# Interface mutations in a minibinder against a DUF4351 domain-containing protein

Target, a DUF4351 domain-containing protein from Chromatiaceae (possibly a single domain): MIRLPAGLEADFRQELYAFEEQQHMPYVTTVEQAGIQKGLQQGEATILLRQLSTKFGAEAAEQYRTRIESAEPQQLEQWSERILSAETPETIFH

Starting minibinder, 91 residues: SNNPEEEEAVRIVRSYLRRLARILILAIEVGENLEEILRLHVPQMMRVVASVAGNEEARRMLREIIRIAKEVIDGGDPEEAKRRLRRIARS

In silico complex, binder last:
Amino acid sequence: MIRLPAGLEADFRQELYAFEEQQHMPYVTTVEQAGIQKGLQQGEATILLRQLSTKFGAEAAEQYRTRIESAEPQQLEQWSERILSAETPETIFH
Amino acid sequence: SNNPEEEEAVRIVRSYLRRLARILILAIEVGENLEEILRLHVPQMMRVVASVAGNEEARRMLREIIRIAKEVIDGGDPEEAKRRLRRIARS
Repeated sequence: MIRLPAGLEADFRQELYAFEEQQHMPYVTTVEQAGIQKGLQQGEATILLRQLSTKFGAEAAEQYRTRIESAEPQQLEQWSERILSAETPETIFH
Repeated sequence: SNNPEEEEAVRIVRSYLRRLARILILAIEVGENLEEILRLHVPQMMRVVASVAGNEEARRMLREIIRIAKEVIDGGDPEEAKRRLRRIARS
């Protein structure tokens, strides 16, 4: 059984129970799935920008902000991996 | 399952899980609050994983992602966690 932080377990007990008992949850609509994907993409872009700022400074983060926020999923994936070992911003976005 | 729509749904859900793993890798790097990231994404992810047929591997991925994040929250080695999350993100 998954152990979540205590506050999260209390807030989402029904979801946790269904998940652990392998119950089939109600169908997630196409609109809801699109919202989930958008939220994950925005989360990845946001944290990538924070890492870019941490590693190379706020100016670098602002230079690439629009490209990161408008990137396709595969591009964000590639950049998220490159930044972990990059020595310059240019090597990330090449 | 032999249903192409179900197979596509599972593939999409697994792509979401890979993205969540990447978000956590970067969050650990910058010292972001992992509990807030889990609160934002995990309940939705549990719902979407549970909503698709043939979700056994997706369930395993999400369980491992949560386990790794919880270990870091509890003081575990962040470098080991990032390595394990990277393996998931590349699966």

The site is largely helical. Binder helix 1 lies along target Ile36, Leu40 and Ile47, a nonpolar strip bordered by Glu44 and Arg50. Binder helices 2 and 3 cover the target's N-terminal region, including Phe12 and Phe19. No binder here has been made or assayed; all structures and binding effects are computed.

Each mutant is compared with the baseline, the best design up to that point. Mutations are always in the binder.

## 1. Val30Met/Lys70Glu

Val30Met/Lys70Glu versus the baseline: predicted binding favors the baseline. Binder Val30 originally touches target Gln51, while binder Lys70 rests on target Arg3, Leu4 and Pro5. The mutant cannot be placed reliably, so the effects of added bulk and reversed charge remain unresolved.

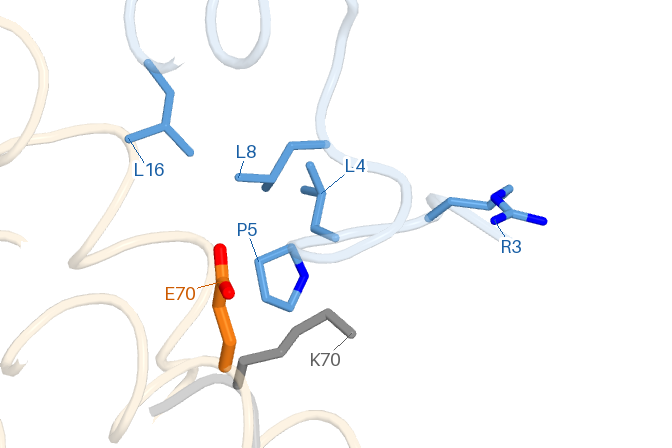
Lys70Glu near target Arg3, Leu4 and Pro5, with the old side chain gray, the new one orange and target residues blue. The close-ups each come from a single predicted structure, whose polar contacts are dashed; some don't hold up in repeat predictions, and the text doesn't count them.

## 2. Glu35Lys/Arg63Gly

The computed effect of Glu35Lys/Arg63Gly on binding is unfavorable. Binder Glu35 contacts target Pro5, and binder Arg63 forms a salt bridge with target Glu20. Glycine cannot keep that bridge and may loosen helix 3, although no dependable complex is available to confirm this.

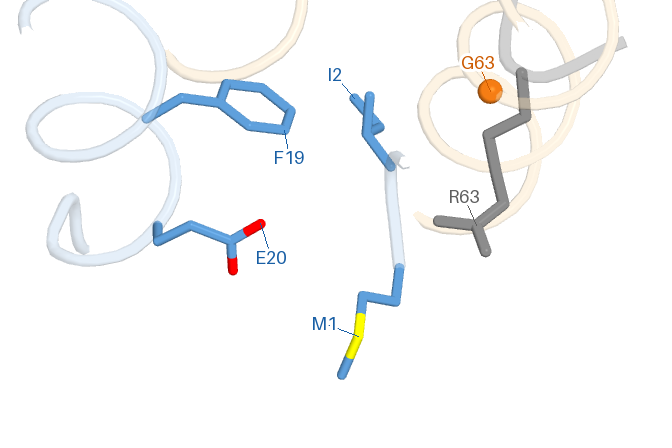
Arg63Gly beside target Ile2, Phe19 and Glu20.

## 3. Leu26Lys/Ser51Phe

For Leu26Lys/Ser51Phe, the predicted change in binding is a decrease. Binder Leu26 sits against target Ile47, Leu48 and Ser80, and binder Ser51 against target Val28. Lysine could bury a charge and phenylalanine could crowd the target loop, but the mutant's placement is uncertain.

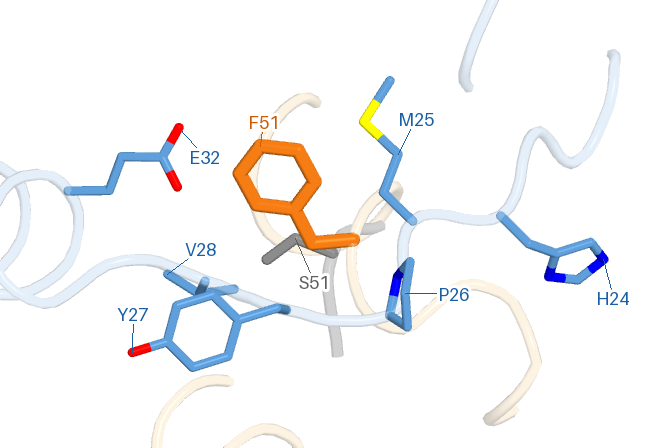
Ser51Phe beside target Met25, Pro26, Tyr27 and Val28.

## 4. Arg19Glu/Glu32Arg

Modelling indicates that Arg19Glu/Glu32Arg weakens the interface. Binder Arg19 and Glu32 form salt bridges with target Glu44 and Arg50, respectively. Both pairs become like-charged, making repulsion a plausible cause, though no reliable bound structure emerges.

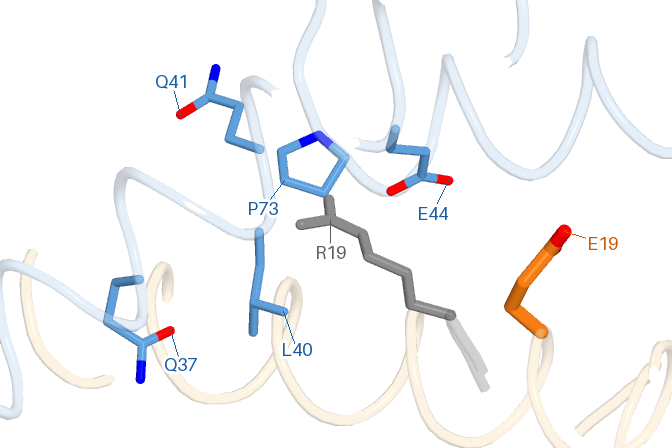
Arg19Glu among target Leu40, Gln41, Glu44 and Pro73.

## 5. Arg19Tyr/Ile23Val

With Arg19Tyr/Ile23Val, predicted affinity rises. In helix 1, tyrosine retains arginine's packing against target Leu40, Gln41, Glu44 and Pro73, exchanging the Glu44 salt bridge for a hydrogen bond. The shorter valine only grazes target Leu40 and Glu44. Neither mutation can be credited alone, and both are carried forward.

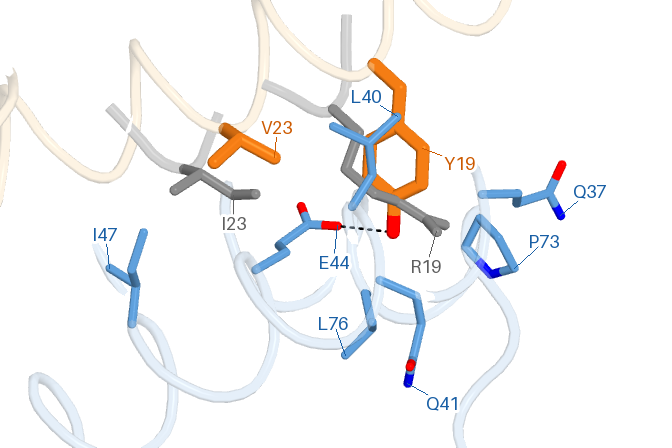
Arg19Tyr/Ile23Val with target Leu40, Glu44, Ile47 and Pro73.

## 6. Val23Ile/Glu35Ile

Against the baseline, Val23Ile/Glu35Ile has the advantage in predicted binding. The restored binder Ile23 again presses on target Leu40 and Glu44. In helix 2, Ile35 engages target Leu8, which glutamate only brushed. Better nonpolar packing at either position may explain the gain, and both mutations join the baseline.

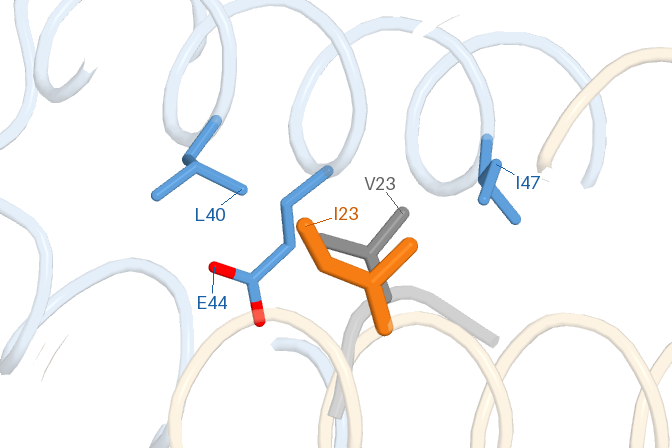
Val23Ile beside target Leu40, Glu44 and Ile47.

## 7. Tyr19Phe/Arg63Lys

Tyr19Phe/Arg63Lys has a strongly unfavorable computed effect on binding. Both residues keep their packing partners, but phenylalanine loses the hydrogen bond to target Glu44, and lysine the salt bridge to target Glu20. Mutant 2 also replaces binder Arg63, which suggests a role for that bridge without isolating it.

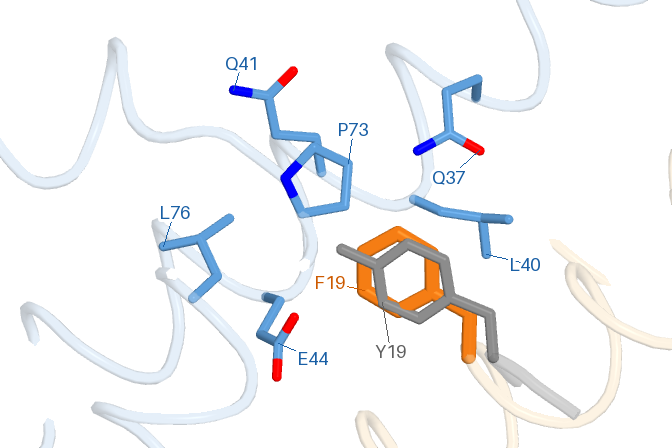
Tyr19Phe among target Leu40, Gln41, Glu44 and Pro73.

## 8. Tyr16Phe/Tyr19Arg

Tyr16Phe/Tyr19Arg produces a large decrease in predicted binding. Binder Phe16 lacks the hydroxyl that bonds to the backbone of target Gln33. The returning Arg19 contacts target Leu40 and Pro73 without recovering its original salt bridge. Lost polar anchoring may contribute, but the mutations cannot be separated.

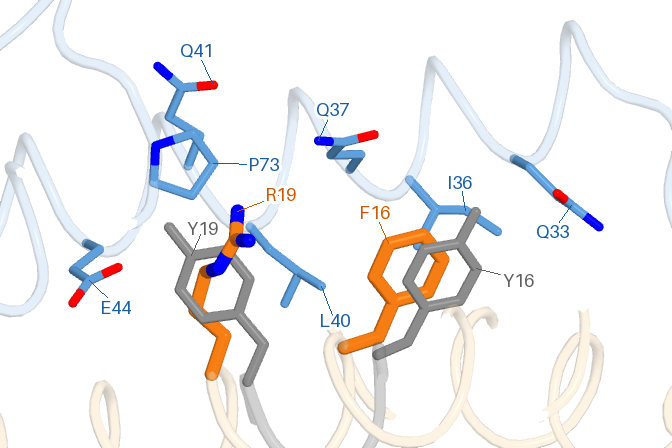
Tyr16Phe/Tyr19Arg with target Gln33, Ile36, Leu40 and Glu44.

## 9. His41Tyr/Gln44Arg

Modelling indicates that His41Tyr/Gln44Arg greatly weakens the interface. In helix 2, binder His41 and Gln44 meet target Leu40 and Ile36, respectively. Larger side chains, one of them charged, may fit this nonpolar strip poorly; the new contacts cannot be assigned with confidence.

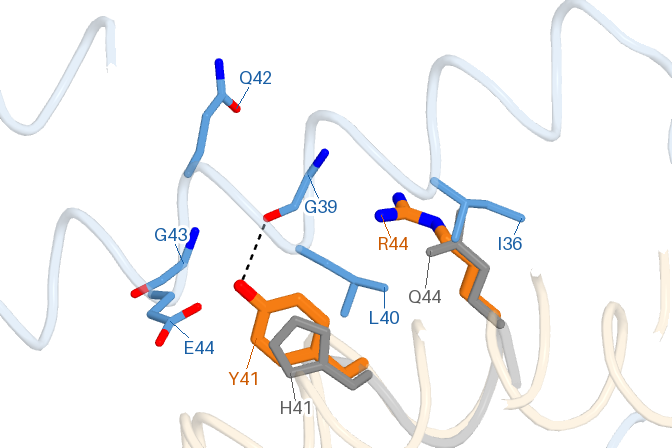
His41Tyr/Gln44Arg beside target Ile36, Gly39 and Leu40.

## 10. Leu26Phe/Gln44Ile

With Leu26Phe/Gln44Ile, predicted affinity falls sharply. Binder residue 26 leaves target Ile47 and Ser80 for Thr54 and Leu84, suggesting that the ring does not fit leucine's niche. Binder Ile44 fails to maintain glutamine's contact with target Ile36. Either change could be responsible.

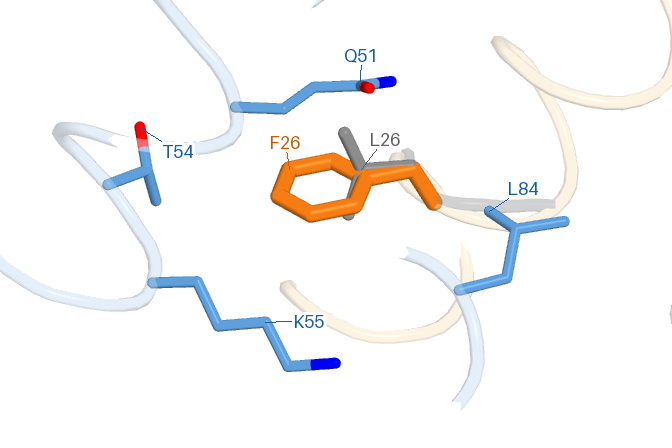
Leu26Phe near target Gln51, Thr54 and Leu84, with the old binder superimposed on the new pose.

## 11. Leu38Asp/Arg39Pro

Leu38Asp/Arg39Pro versus the baseline: predicted binding heavily favors the baseline. Binder Leu38 touches target Pro5, while binder Arg39 lies on target Leu8 and Phe12 and pairs with Asp11. The mutant has no trustworthy placement. Aspartate may be unsuited to these surroundings, and proline may distort helix 2.

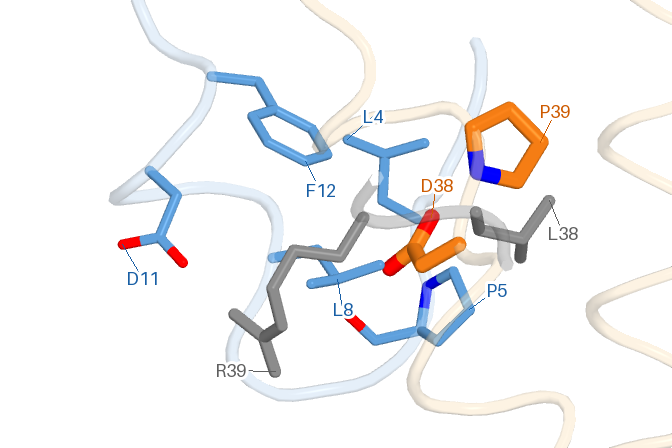
Leu38Asp/Arg39Pro superimposed on the earlier design's pose, near target Pro5, Leu8, Asp11 and Phe12.

## 12. Val30Asn/His41Ser

The computed effect of Val30Asn/His41Ser on binding is strongly unfavorable. The original residues contact target Gln51 and Leu40, respectively, whereas neither replacement holds a consistent contact. The binder shifts, and its Tyr19 loses the hydrogen bond to target Glu44. One or both original side chains probably help position the helices.

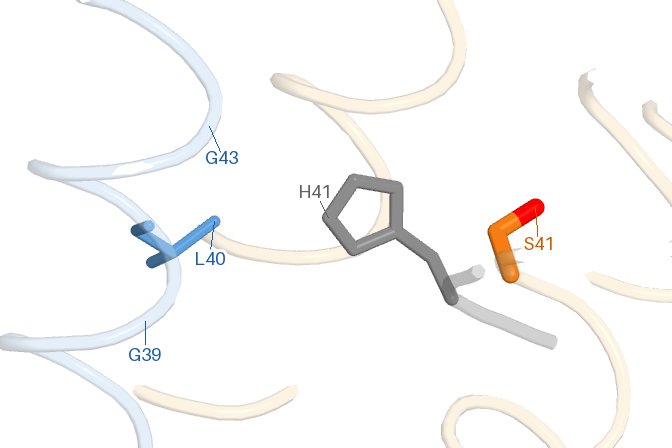
His41Ser beside target Gly39, Leu40 and Gly43.

## 13. Glu6Arg/Pro43Trp

For Glu6Arg/Pro43Trp, the predicted change in binding is a large decrease. Binder residue 6 disengages from target Tyr27. Proline contacts target Phe12 and Glu15, whereas tryptophan meets Asp11 and Glu15. The binder also moves, possibly because the bulky indole cannot occupy proline's space.

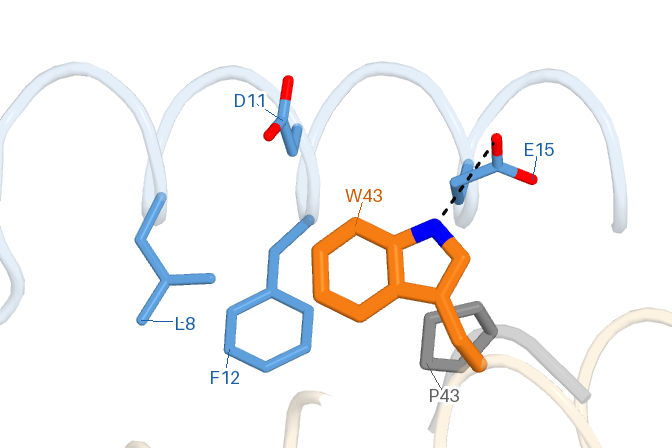
Pro43Trp among target Leu8, Asp11, Phe12 and Glu15.

## 14. Ile12Leu/Pro43Arg

In the model, Ile12Leu/Pro43Arg severely weakens the interface. Binder Ile12 only skims target Gln33, so replacing the proline against target Phe12 and Glu15 is the likelier cause. This agrees with mutant 13, although the new binding geometry is unresolved.

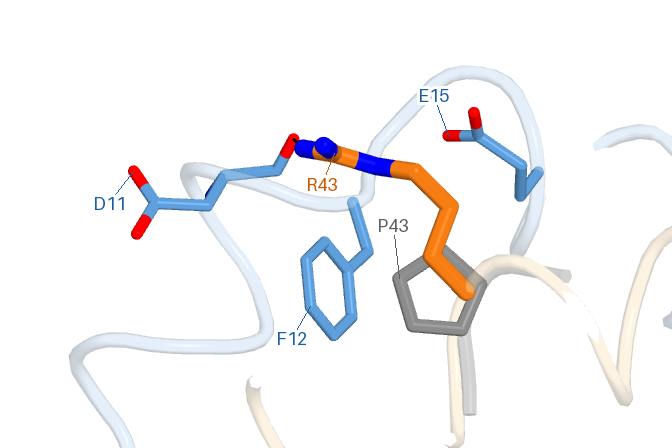
Pro43Arg beside target Asp11, Phe12 and Glu15.

## 15. Glu32Ala

With Glu32Ala, predicted affinity drops steeply. In the loop after binder helix 1, glutamate rests on target Ile47 and forms a salt bridge with target Arg50; alanine scarcely reaches the latter. A distant backbone hydrogen bond between binder Ala50 and target Met25 also disappears. This single mutation isolates the glutamate's importance, probably reflecting both its charge and its reach.

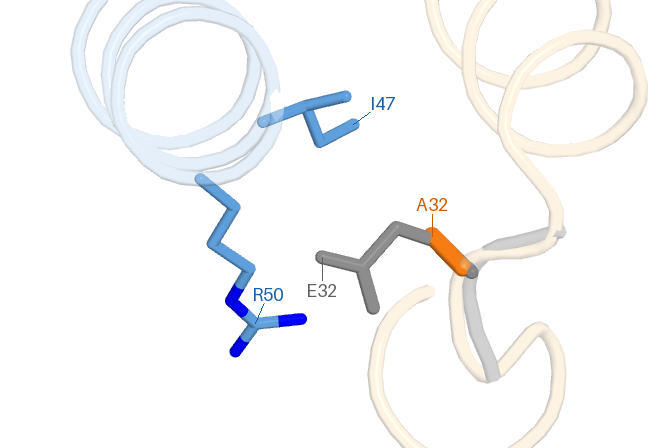
Glu32Ala beside target Ile47 and Arg50.

## 16. Tyr19Ala

Tyr19Ala versus the baseline: the advantage in predicted binding goes to the mutant. Alanine gives up tyrosine's packing and hydrogen bond, retaining only a glancing contact with target Glu44. Meanwhile, binder Tyr16 gains a hydrogen bond to target Gln33 and packing with target Gln37, and binder Arg22 settles against target Glu44. A small residue may let these neighbors fit better. Ala19 is carried forward.

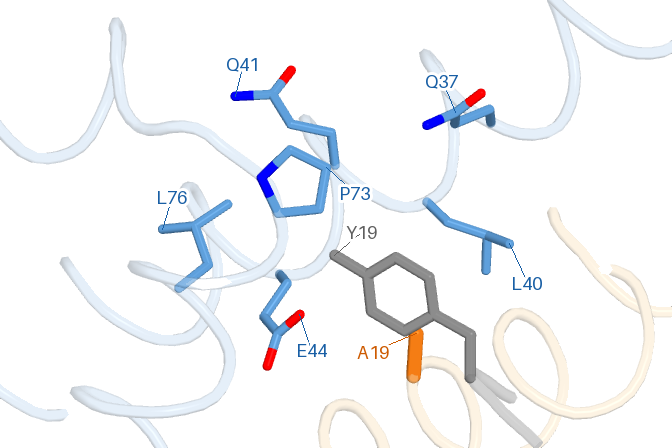
Tyr19Ala among target Gln37, Leu40, Glu44 and Pro73.

## 17. Leu26Glu/Val48Ala

Leu26Glu/Val48Ala is computed to be highly unfavorable for binding. Glutamate gains a hydrogen bond to target Gln51 but loses leucine's contacts with target Leu48 and Leu84. In helix 2, alanine hardly reaches target Val28 and Ile36, both covered by valine. The new bond apparently cannot offset the lost nonpolar packing.

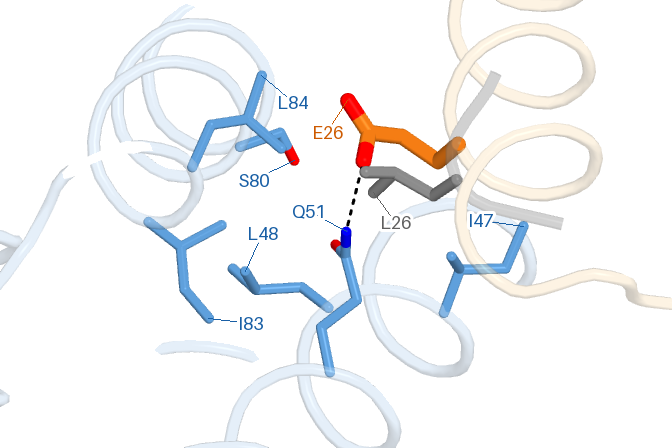
Leu26Glu among target Ile47, Leu48, Gln51, Ser80 and Leu84.

## 18. Ile35Met/Arg86Val

Ile35Met/Arg86Val produces an increase in predicted binding. Binder residue 35 switches from target Leu8 to Phe12, where binder Leu38 joins it, while binder residue 86 leaves target Leu84. Binder Glu29 and Arg47 gain hydrogen bonds to target Gln51 and the target Tyr27 backbone, respectively. Flexible methionine may help enclose the aromatic ring, though its contribution is not isolated. Both mutations are retained.

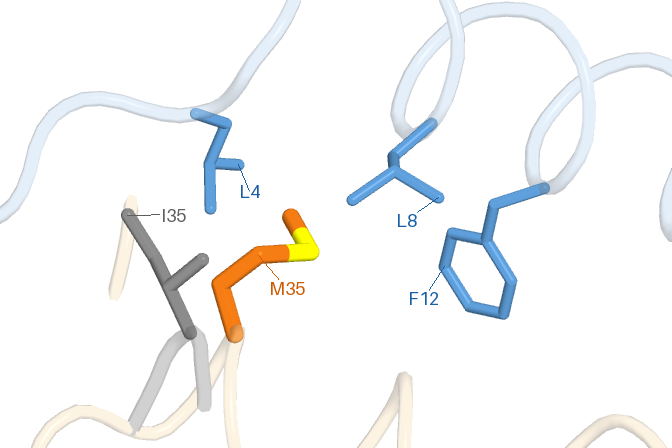
Ile35Met beside target Leu4, Leu8 and Phe12.

## 19. Met46Ser

Modelling indicates that Met46Ser weakens the interface. From helix 2, methionine spans target Glu15, Leu16 and Phe19, whereas serine makes only marginal contact. Binder Val49 and Arg59 also lose, respectively, packing and a hydrogen bond with target Phe19. The long nonpolar side chain appears to support this whole patch, and Met46 stays.

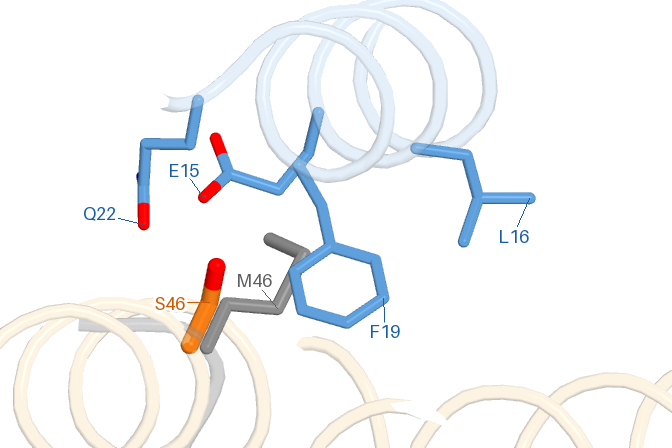
Met46Ser among target Glu15, Leu16, Phe19 and Gln22.

## Resulting design and target preferences

The best design is mutant 18, which differs from the start by Arg19Ala/Glu35Met/Arg86Val. It is predicted to bind far better than the starting design, with a confidently modelled interface.

Final sequence: SNNPEEEEAVRIVRSYLRALARILILAIEVGENLMEILRLHVPQMMRVVASVAGNEEARRMLREIIRIAKEVIDGGDPEEAKRRLVRIARS

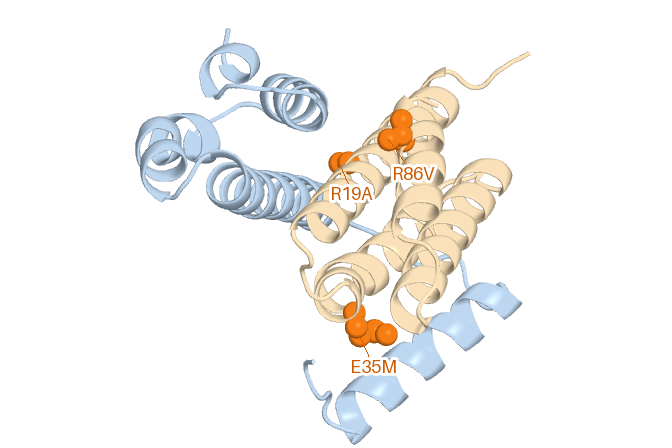
The final complex, with the target pale blue, the binder pale orange and side chains that differ from the start as orange spheres.

The predictions favor closely fitted nonpolar side chains on two target surfaces. Binder Ile23, Leu26 and Val48, assisted by His41 and Gln44, cover the strip containing target Ile36, Leu40, Ile47 and Leu48. Binder Met35, Leu38 and compact Pro43 surround target Phe12, while binder Met46 reaches target Leu16 and Phe19.

Among polar contacts, the clearest preference is for glutamate at binder position 32, opposite target Arg50. Binder Tyr16 and Arg63 also appear worth keeping, although the evidence comes from double mutants and Arg63 is not part of the final interface. At binder position 19, alanine is favored over tyrosine despite making less contact.

The predictions disfavor trimming binder Glu32 or Met46. Less directly, they argue against charge or an aromatic ring at position 26, bulk at 43, proline at 39, and placing like charges opposite target Glu44 and Arg50.